# Mutating an antibody Fv against a phage integrase domain

The target is the N-terminal SAM-like domain of a phage integrase from Geodermatophilus: MTVAAWSEQWLAAQTGIKPSTRYRYGSLLRTHVLPLWGRYRLADVTHAEVAAWVASLRSKASAPSTVRQAHRVFSLLLELAVRDGRIPAIRPPAFPCRG

The starting Fv is: VH: EVQLVESGGGLIQPGGSLRLSCVVSGFDFVLNDRSWIRQAPGKGLEWVSVIYFTGRTHYADSVKGRFTISRDSSQNTLYLQMNSLRAEDTAVYYCARYYDNSEAWGQGTLVTVSS VL: DIQMTQSPSPLSASVGDRVTITCQASQDIYKSLNWYQQKPGKAPKLLIHDASSLQAGVPSRFSGSGSGTDFTFTISSLQPEDIATYYCQQIYDTSWTFGGGTKVEIK

The predicted pose of the binder on its target:
């Protein structure tokens, strides 16, 4: 299952939110998330890769609030994917970060 | 517009090795995915391999363990190392680049594997 | 792997005809399907992504529809420059399988 296919199901599952919020989630996905992530396998996405993507967006002079909102929407759809068992839960590193 | 040029094709005997190159030029040095796709003479398209913008790779089952995709981002060059070549690997090899629902292809390089 | 069955192949039509090509996936691929045009001696060109979304610069006579397992590619009024082989491709799983192609010829 691709991120694009999952995002469609995820957005449809957002039944308890205002219509304006659903529209905004859709806009953030189409404009900022799906152009790069859309054809990736859902299972291949990692938090480290998402963090690197956010850093890249900031370096390209995207508005800070837009970057933060795009990251939030992508994180929300990935969290549901974890809960539905479509990708594994994120785990802490097995070894220390100090080197 | 983004332009791609493949090179490194040629005639090789079965069991041999070749390294294909794909140089990407144009404005854009942004996050992008790169792929190899092949087409045997007179046949359809077959996806071979992808390297995601993250560096993660995937391969078609027909080439796993024999082919390696890599890139040199400092020179904007994509590579396909092909080992243990077989007659069924004979094809035109295309490179492609994907970003923002846009996909650009090169003109292809011919690999012929024959005794 | 997900098999993609494409029909008809080949297809002959006259200039101005409506041309329809179908693609059937061996399992539900949602809308994760691309359509490509390949003219003789040229590299393939992506025309449609995600089943129905036209690439920039693609003429409006090209369209795509469908979801799940059954997909349709349509040329509303065939032009002489549309002589090509057309391929569908699934991008739902990592195999990224192409259909067998449909060669479109002018009568």

Binder residues are labelled VH or VL, and unlabelled residues belong to the target. Numbering runs sequentially along each chain rather than following an antibody scheme.

At the start, VH covers a hydrophobic patch formed by Pro35, Leu36, Trp37 and Tyr40, and reaches the acidic Asp44 and Glu49. VL meets the target's N-terminal stretch, from Met1 to Gln9. Both chains contact Arg39.

All effects on binding described here, like the structures themselves, are computed predictions rather than laboratory measurements. Each candidate is built from and compared with the working design, the best so far.

## 1. VH Arg56→Lys / VH Tyr98→Ala

What does VH Arg56→Lys / VH Tyr98→Ala do to the starting design?

The candidate is expected to be a far weaker binder and is set aside. In the working design, VH Arg56 of CDR-H2 forms salt bridges with Asp44 and Glu49, while VH Tyr98 of CDR-H3 rests against Arg39. Lysine keeps the charge, whereas alanine removes a whole ring. That makes the alanine a plausible culprit, but the candidate cannot be placed reliably on the target, and the paired mutations cannot be judged separately.

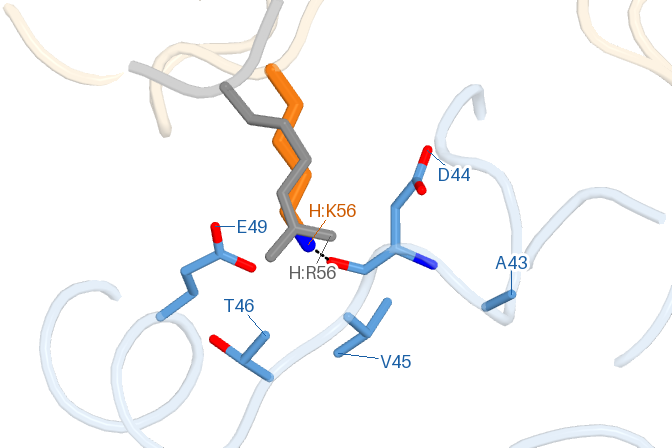
VH Arg56→Lys beside Asp44, Thr46 and Glu49, with the old side chain gray, the new one orange and target residues blue. Only one of the repeated predictions is pictured each time, with dashes for its possible hydrogen bonds; only those that persist from model to model count as bonds in the text.

## 2. VH Tyr52→Val / VL Ser32→His

How does VH Tyr52→Val / VL Ser32→His fare?

The pair is predicted to impair binding and is dropped. VH Tyr52 lies against Tyr40, and VL Ser32 hydrogen-bonds to Thr2. Valine may fall short of its partner, or histidine may crowd a small space, but the new arrangement is too uncertain to tell.

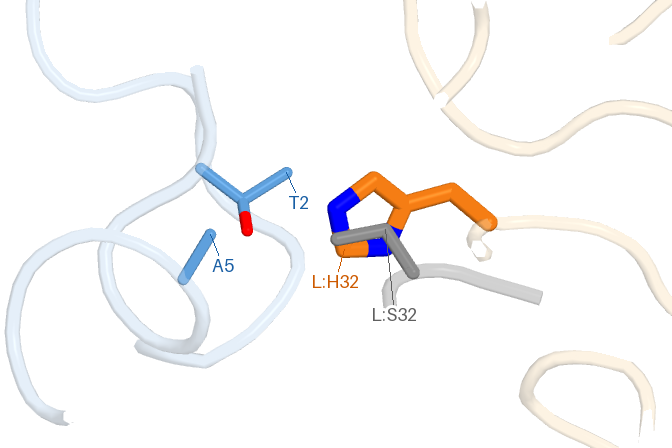
VL Ser32→His near Thr2 and Ala5.

## 3. VH Phe53→Val

What follows from VH Phe53→Val?

A much weaker binder is expected, so the starting design stays. This CDR-H2 ring nestles against Leu36, Trp37 and Tyr40, and its backbone hydrogen-bonds to Tyr40. No dependable binding geometry emerges with valine, which is hydrophobic too but probably too small to span the patch.

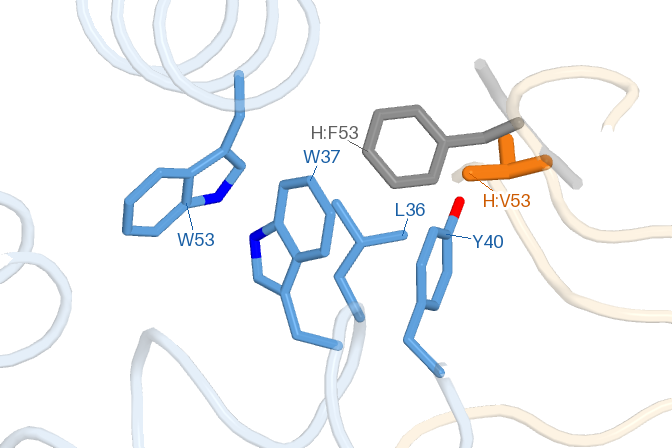
VH Phe53→Val among the target's Leu36, Trp37, Tyr40 and Trp53.

## 4. VL Ile91→Thr

What is the effect of VL Ile91→Thr?

It is predicted to improve binding and enters the working design. Both side chains at this CDR-L3 position touch Arg39, so the contacts alone do not explain the gain. A smaller, more polar residue may be a better neighbour for the charged arginine.

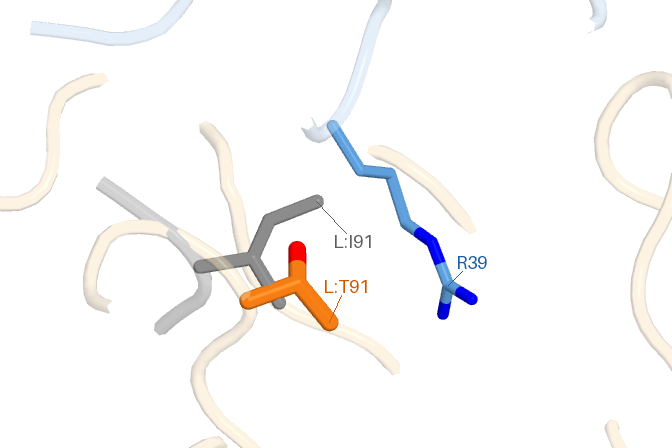
VL Ile91→Thr next to Arg39.

## 5. VH Asn32→Ser

How does the design respond to VH Asn32→Ser?

The result is expected to be a weaker binder, and asparagine stays. Neither residue keeps a steady contact with the target, yet neighbouring VH Asp33 loses its salt bridge to Arg39, and VH Phe53 loses contact with the target's Trp53. Asparagine may help hold CDR-H1 in shape.

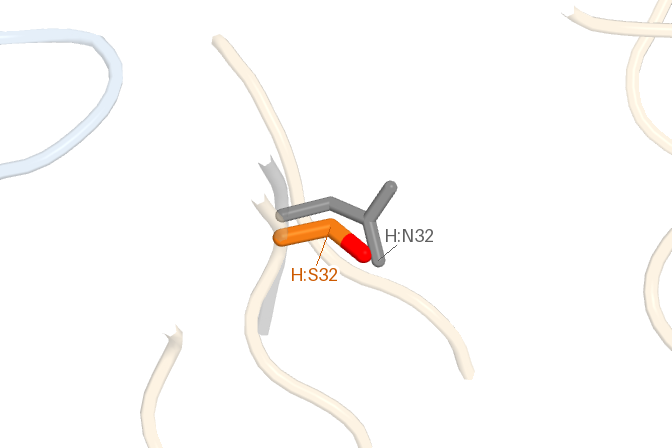
VH Asn32→Ser, with no target residue near enough to draw.

## 6. VH Phe29→Ser / VL Thr91→Tyr

What happens with VH Phe29→Ser / VL Thr91→Tyr?

These mutations are predicted to impair binding, and neither is kept. Serine gives up the contact between VH Phe29 and Lys60, while VL Tyr91 still touches Arg39. Elsewhere, VH His58 gains a hydrogen bond to Asp44, but the VH Asp33 salt bridge breaks, VH Tyr99 leaves Pro35 and Leu36, and VL Asp50 approaches the similarly charged Glu8. Either mutation could drive this rearrangement.

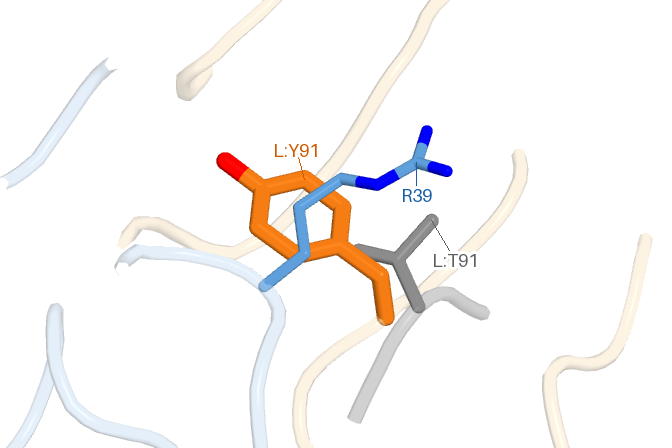
VL Thr91→Tyr beside Arg39.

## 7. VH Asp33→Asn

What does VH Asp33→Asn change?

It is predicted to impair binding severely and is discarded. The CDR-H1 aspartate forms a salt bridge with Arg39 and a hydrogen bond with Tyr40. Asparagine bonds to the Leu36 backbone instead, and VH Phe53 loses its hold on Tyr40. Since the two side chains are similar in size, the missing charge is a likely cause.

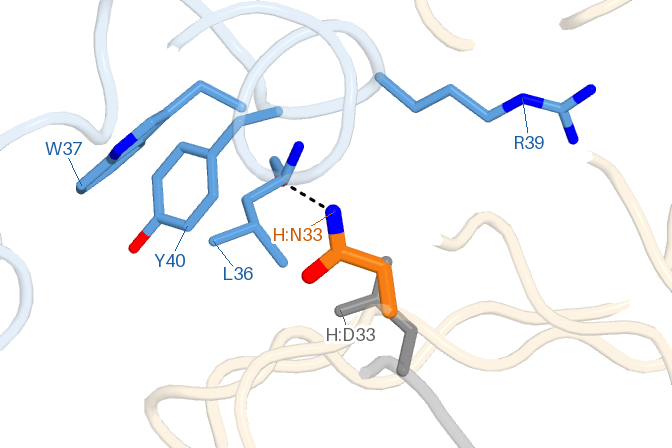
VH Asp33→Asn with Leu36, Trp37, Arg39 and Tyr40.

## 8. VH Tyr52→Ile

How does VH Tyr52→Ile compare with the working design?

This candidate is expected to be a weaker binder, so tyrosine remains. Isoleucine still reaches Tyr40, but the backbone hydrogen bond from VH Phe53 to Tyr40 disappears, as does the contact between VL Tyr30 and Met1. The aromatic ring may position CDR-H2 in a way that a branched side chain cannot.

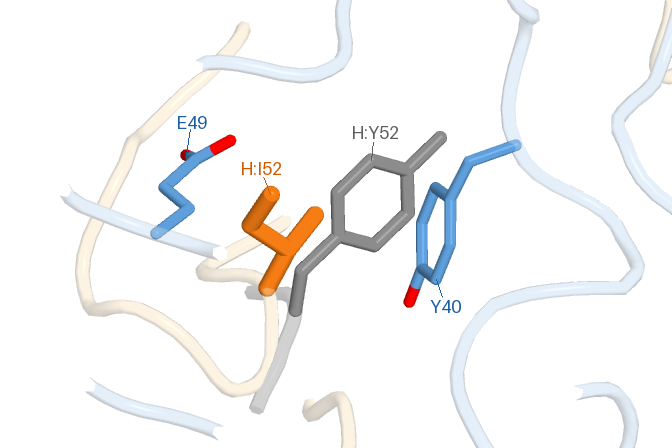
VH Tyr52→Ile near Tyr40 and Glu49.

## 9. VH Tyr99→Asn / VL Tyr92→Ser

What comes of VH Tyr99→Asn / VL Tyr92→Ser?

The prediction is a far weaker binder, and both tyrosines are retained. VH Tyr99 covers Pro35 and Leu36, while VL Tyr92 lies against Met1 and Thr2 and hydrogen-bonds to the Met1 backbone. Small polar replacements would presumably leave these surfaces uncovered, although the candidate's placement is too doubtful to show this.

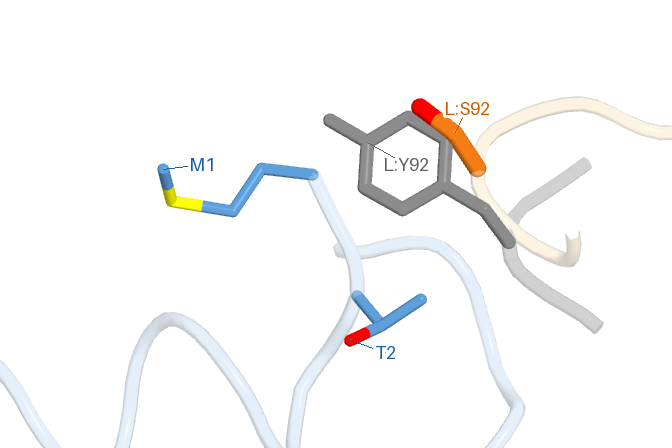
VL Tyr92→Ser beside Met1 and Thr2.

## 10. VH Tyr99→Trp

What difference does VH Tyr99→Trp make?

It is predicted to impair binding and is not carried forward. Tryptophan keeps the contact with Leu36 but loses the one with Pro35. The larger ring system apparently fits this surface less well, despite offering more hydrophobic area.

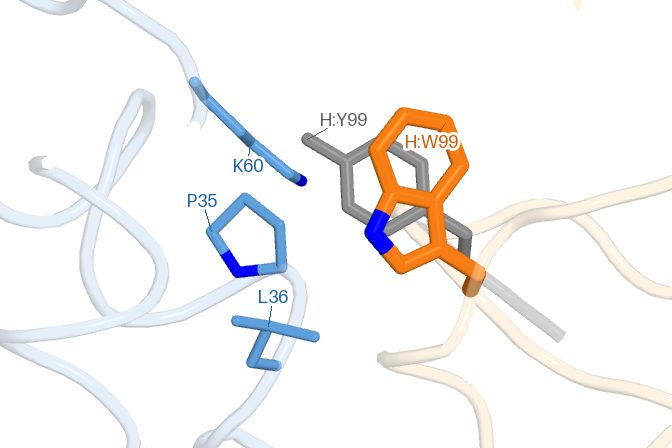
VH Tyr99→Trp with Pro35, Leu36 and Lys60.

## 11. VH Thr54→Arg / VH His58→Tyr

How does VH Thr54→Arg / VH His58→Tyr turn out?

A weaker binder is expected, leaving the working design unchanged. VH Arg54 lies along Glu49 and Ala52 without forming a salt bridge, and it lacks threonine's hydrogen bond to Glu49 and contact with Trp37. VH Tyr58 hydrogen-bonds to Asp44, which histidine only grazes. That gain seems outweighed by the losses, which include the VH Asp33 salt bridge to Arg39.

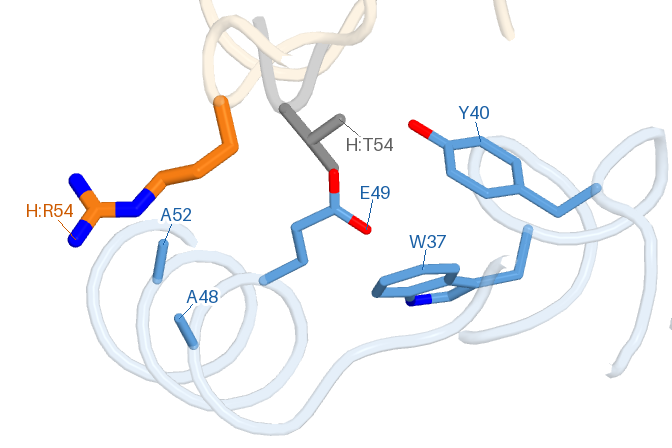
VH Thr54→Arg near Trp37, Tyr40, Glu49 and Ala52.

## 12. VH Asp100→Gly / VL Tyr30→Leu

What happens with VH Asp100→Gly / VL Tyr30→Leu?

The candidate is expected to be a stronger binder and becomes the working design. VH Gly100 preserves the backbone hydrogen bond with Pro35 and adds one to Arg39. VL Leu30 sits against Gln9, whereas tyrosine touches Met1 and Ala5.

The wider interface shifts too. VH Tyr52 engages Arg39, and VH Thr54 hydrogen-bonds to Tyr40, while CDR-H1 gives up its bond to Tyr40 and contacts with Ser56 and Lys60. Glycine's flexibility or leucine's smaller bulk may allow this, but neither can be credited alone.

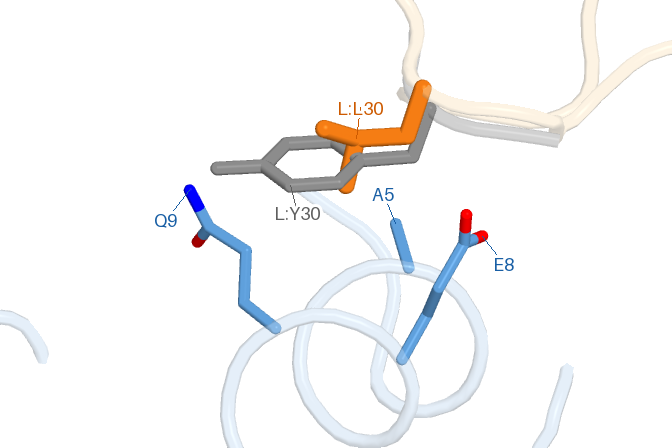
VL Tyr30→Leu near Ala5, Glu8 and Gln9, with the old binder overlaid on the new pose.

## 13. VL Leu30→Asn

What follows from VL Leu30→Asn?

The mutation is predicted to impair binding greatly, so leucine stays. Asparagine loses the contact with Gln9 and only brushes Met1. Across the interface, VH Tyr52 releases Arg39, and VH Thr54 switches its hydrogen bond from Tyr40 to Glu49. Leucine's fit in CDR-L1 may therefore help orient the whole Fv.

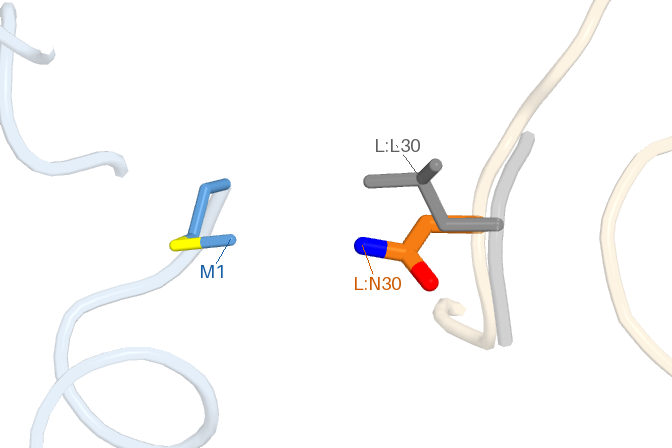
VL Leu30→Asn near Met1, with the old binder overlaid on the new pose.

## 14. VH Asp33→Leu

How does VH Asp33→Leu fare?

This candidate is expected to be a much weaker binder and is dropped. Aspartate now makes only glancing contact with Leu36 and Arg39, whereas leucine presses against both. However, VH Tyr52 loses its packing against Arg39, and VH Arg56 its hydrogen bond to Tyr40. As with asparagine, removing negative charge near Arg39 may be costly, even without a steady salt bridge.

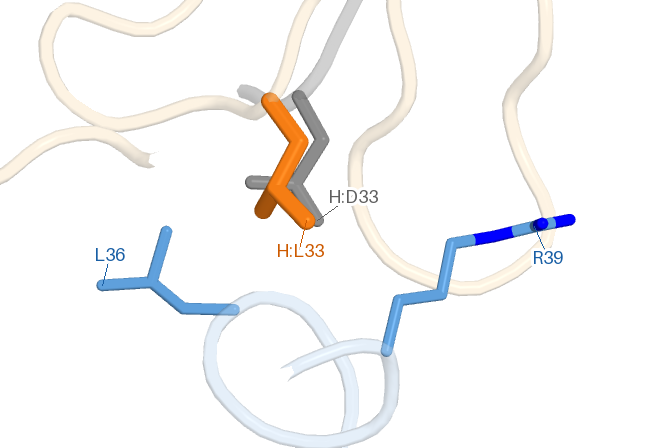
VH Asp33→Leu beside Leu36 and Arg39.

## 15. VH Tyr99→Val / VL Leu30→Trp

What is the effect of VH Tyr99→Val / VL Leu30→Trp?

Together they are predicted to impair binding sharply, and neither is adopted. Valine may be too short to replace VH Tyr99 against Pro35 and Leu36, and tryptophan too bulky to replace VL Leu30 against Gln9. Both ideas remain tentative because the candidate yields no trustworthy complex.

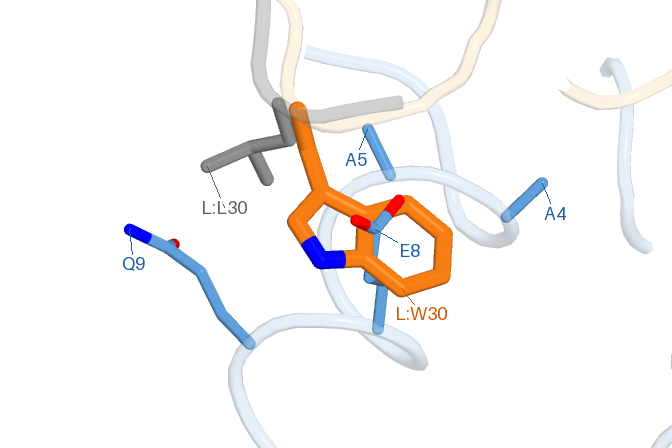
VL Leu30→Trp near Ala5, Glu8 and Gln9, with the variant overlaid on the earlier design's pose.

## 16. VH Leu31→Asn / VH Arg56→Lys

What comes of VH Leu31→Asn / VH Arg56→Lys?

The pair is predicted to improve binding and is kept. VH Asn31 touches Leu36, as leucine does. VH Lys56 retains arginine's salt bridge to Glu49 and hydrogen bonds to Tyr40 and the Asp44 backbone, though not its packing against Tyr40. Such similar contacts leave the gain unexplained. Lysine's acceptability here suggests that VH Tyr98→Ala is the problem in candidate 1, although the backgrounds differ.

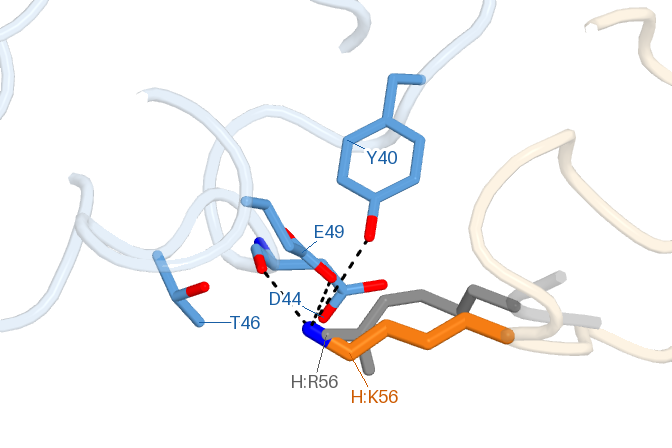
VH Arg56→Lys with Tyr40, Asp44, Thr46 and Glu49.

## The resulting design

Candidate 16 is the best overall and is expected to be a far stronger binder than the start, with a confidently predicted interface. It carries VH Leu31→Asn / VH Arg56→Lys / VH Asp100→Gly / VL Tyr30→Leu / VL Ile91→Thr.

Its sequence is: VH: EVQLVESGGGLIQPGGSLRLSCVVSGFDFVNNDRSWIRQAPGKGLEWVSVIYFTGKTHYADSVKGRFTISRDSSQNTLYLQMNSLRAEDTAVYYCARYYGNSEAWGQGTLVTVSS VL: DIQMTQSPSPLSASVGDRVTITCQASQDILKSLNWYQQKPGKAPKLLIHDASSLQAGVPSRFSGSGSGTDFTFTISSLQPEDIATYYCQQTYDTSWTFGGGTKVEIK

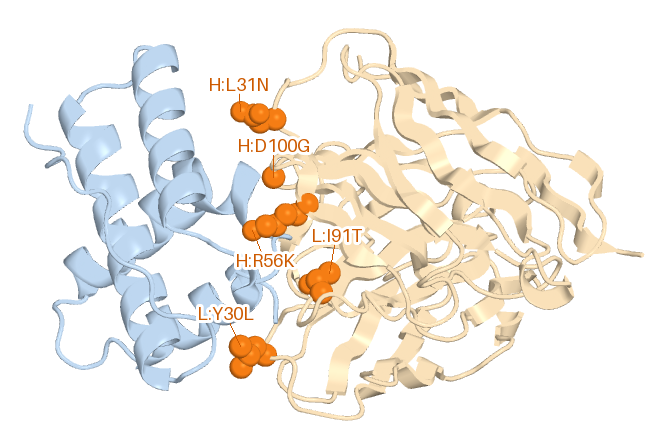
The whole final complex, with the target pale blue, the binder pale orange and side chains that differ from the start as orange spheres.

## What this target wants from a binder

On the patch from Pro35 to Tyr40, the predictions favor aromatic residues: VH Phe53 against Leu36, Trp37 and Tyr40, and VH Tyr52 against Arg39 and Tyr40. They also favor keeping VH Tyr99, although it is not among the final design's steady contacts.

Around Arg39, the preferred design places the rings of VH Tyr98 and VL Trp96, keeps the acidic VH Asp33 and uses the small, polar VL Thr91. At the acidic edge, VH Thr54 and the positive VH Lys56 link Tyr40, Asp44 and Glu49. Along the N-terminal stretch, it uses the medium-sized hydrophobic VL Leu30 and the aromatic VL Tyr92. VH Gly100, whose backbone bonds to Pro35, is supported only as part of a pair, as are VH Asn31 and VH Lys56.

The predictions disfavor neutralizing VH Asp33, shrinking the CDR-H2 aromatics, enlarging VH Tyr99 to tryptophan and replacing VL Leu30 with asparagine. They also favor leaving VH Asn32 alone, even though it has no steady contact with the target.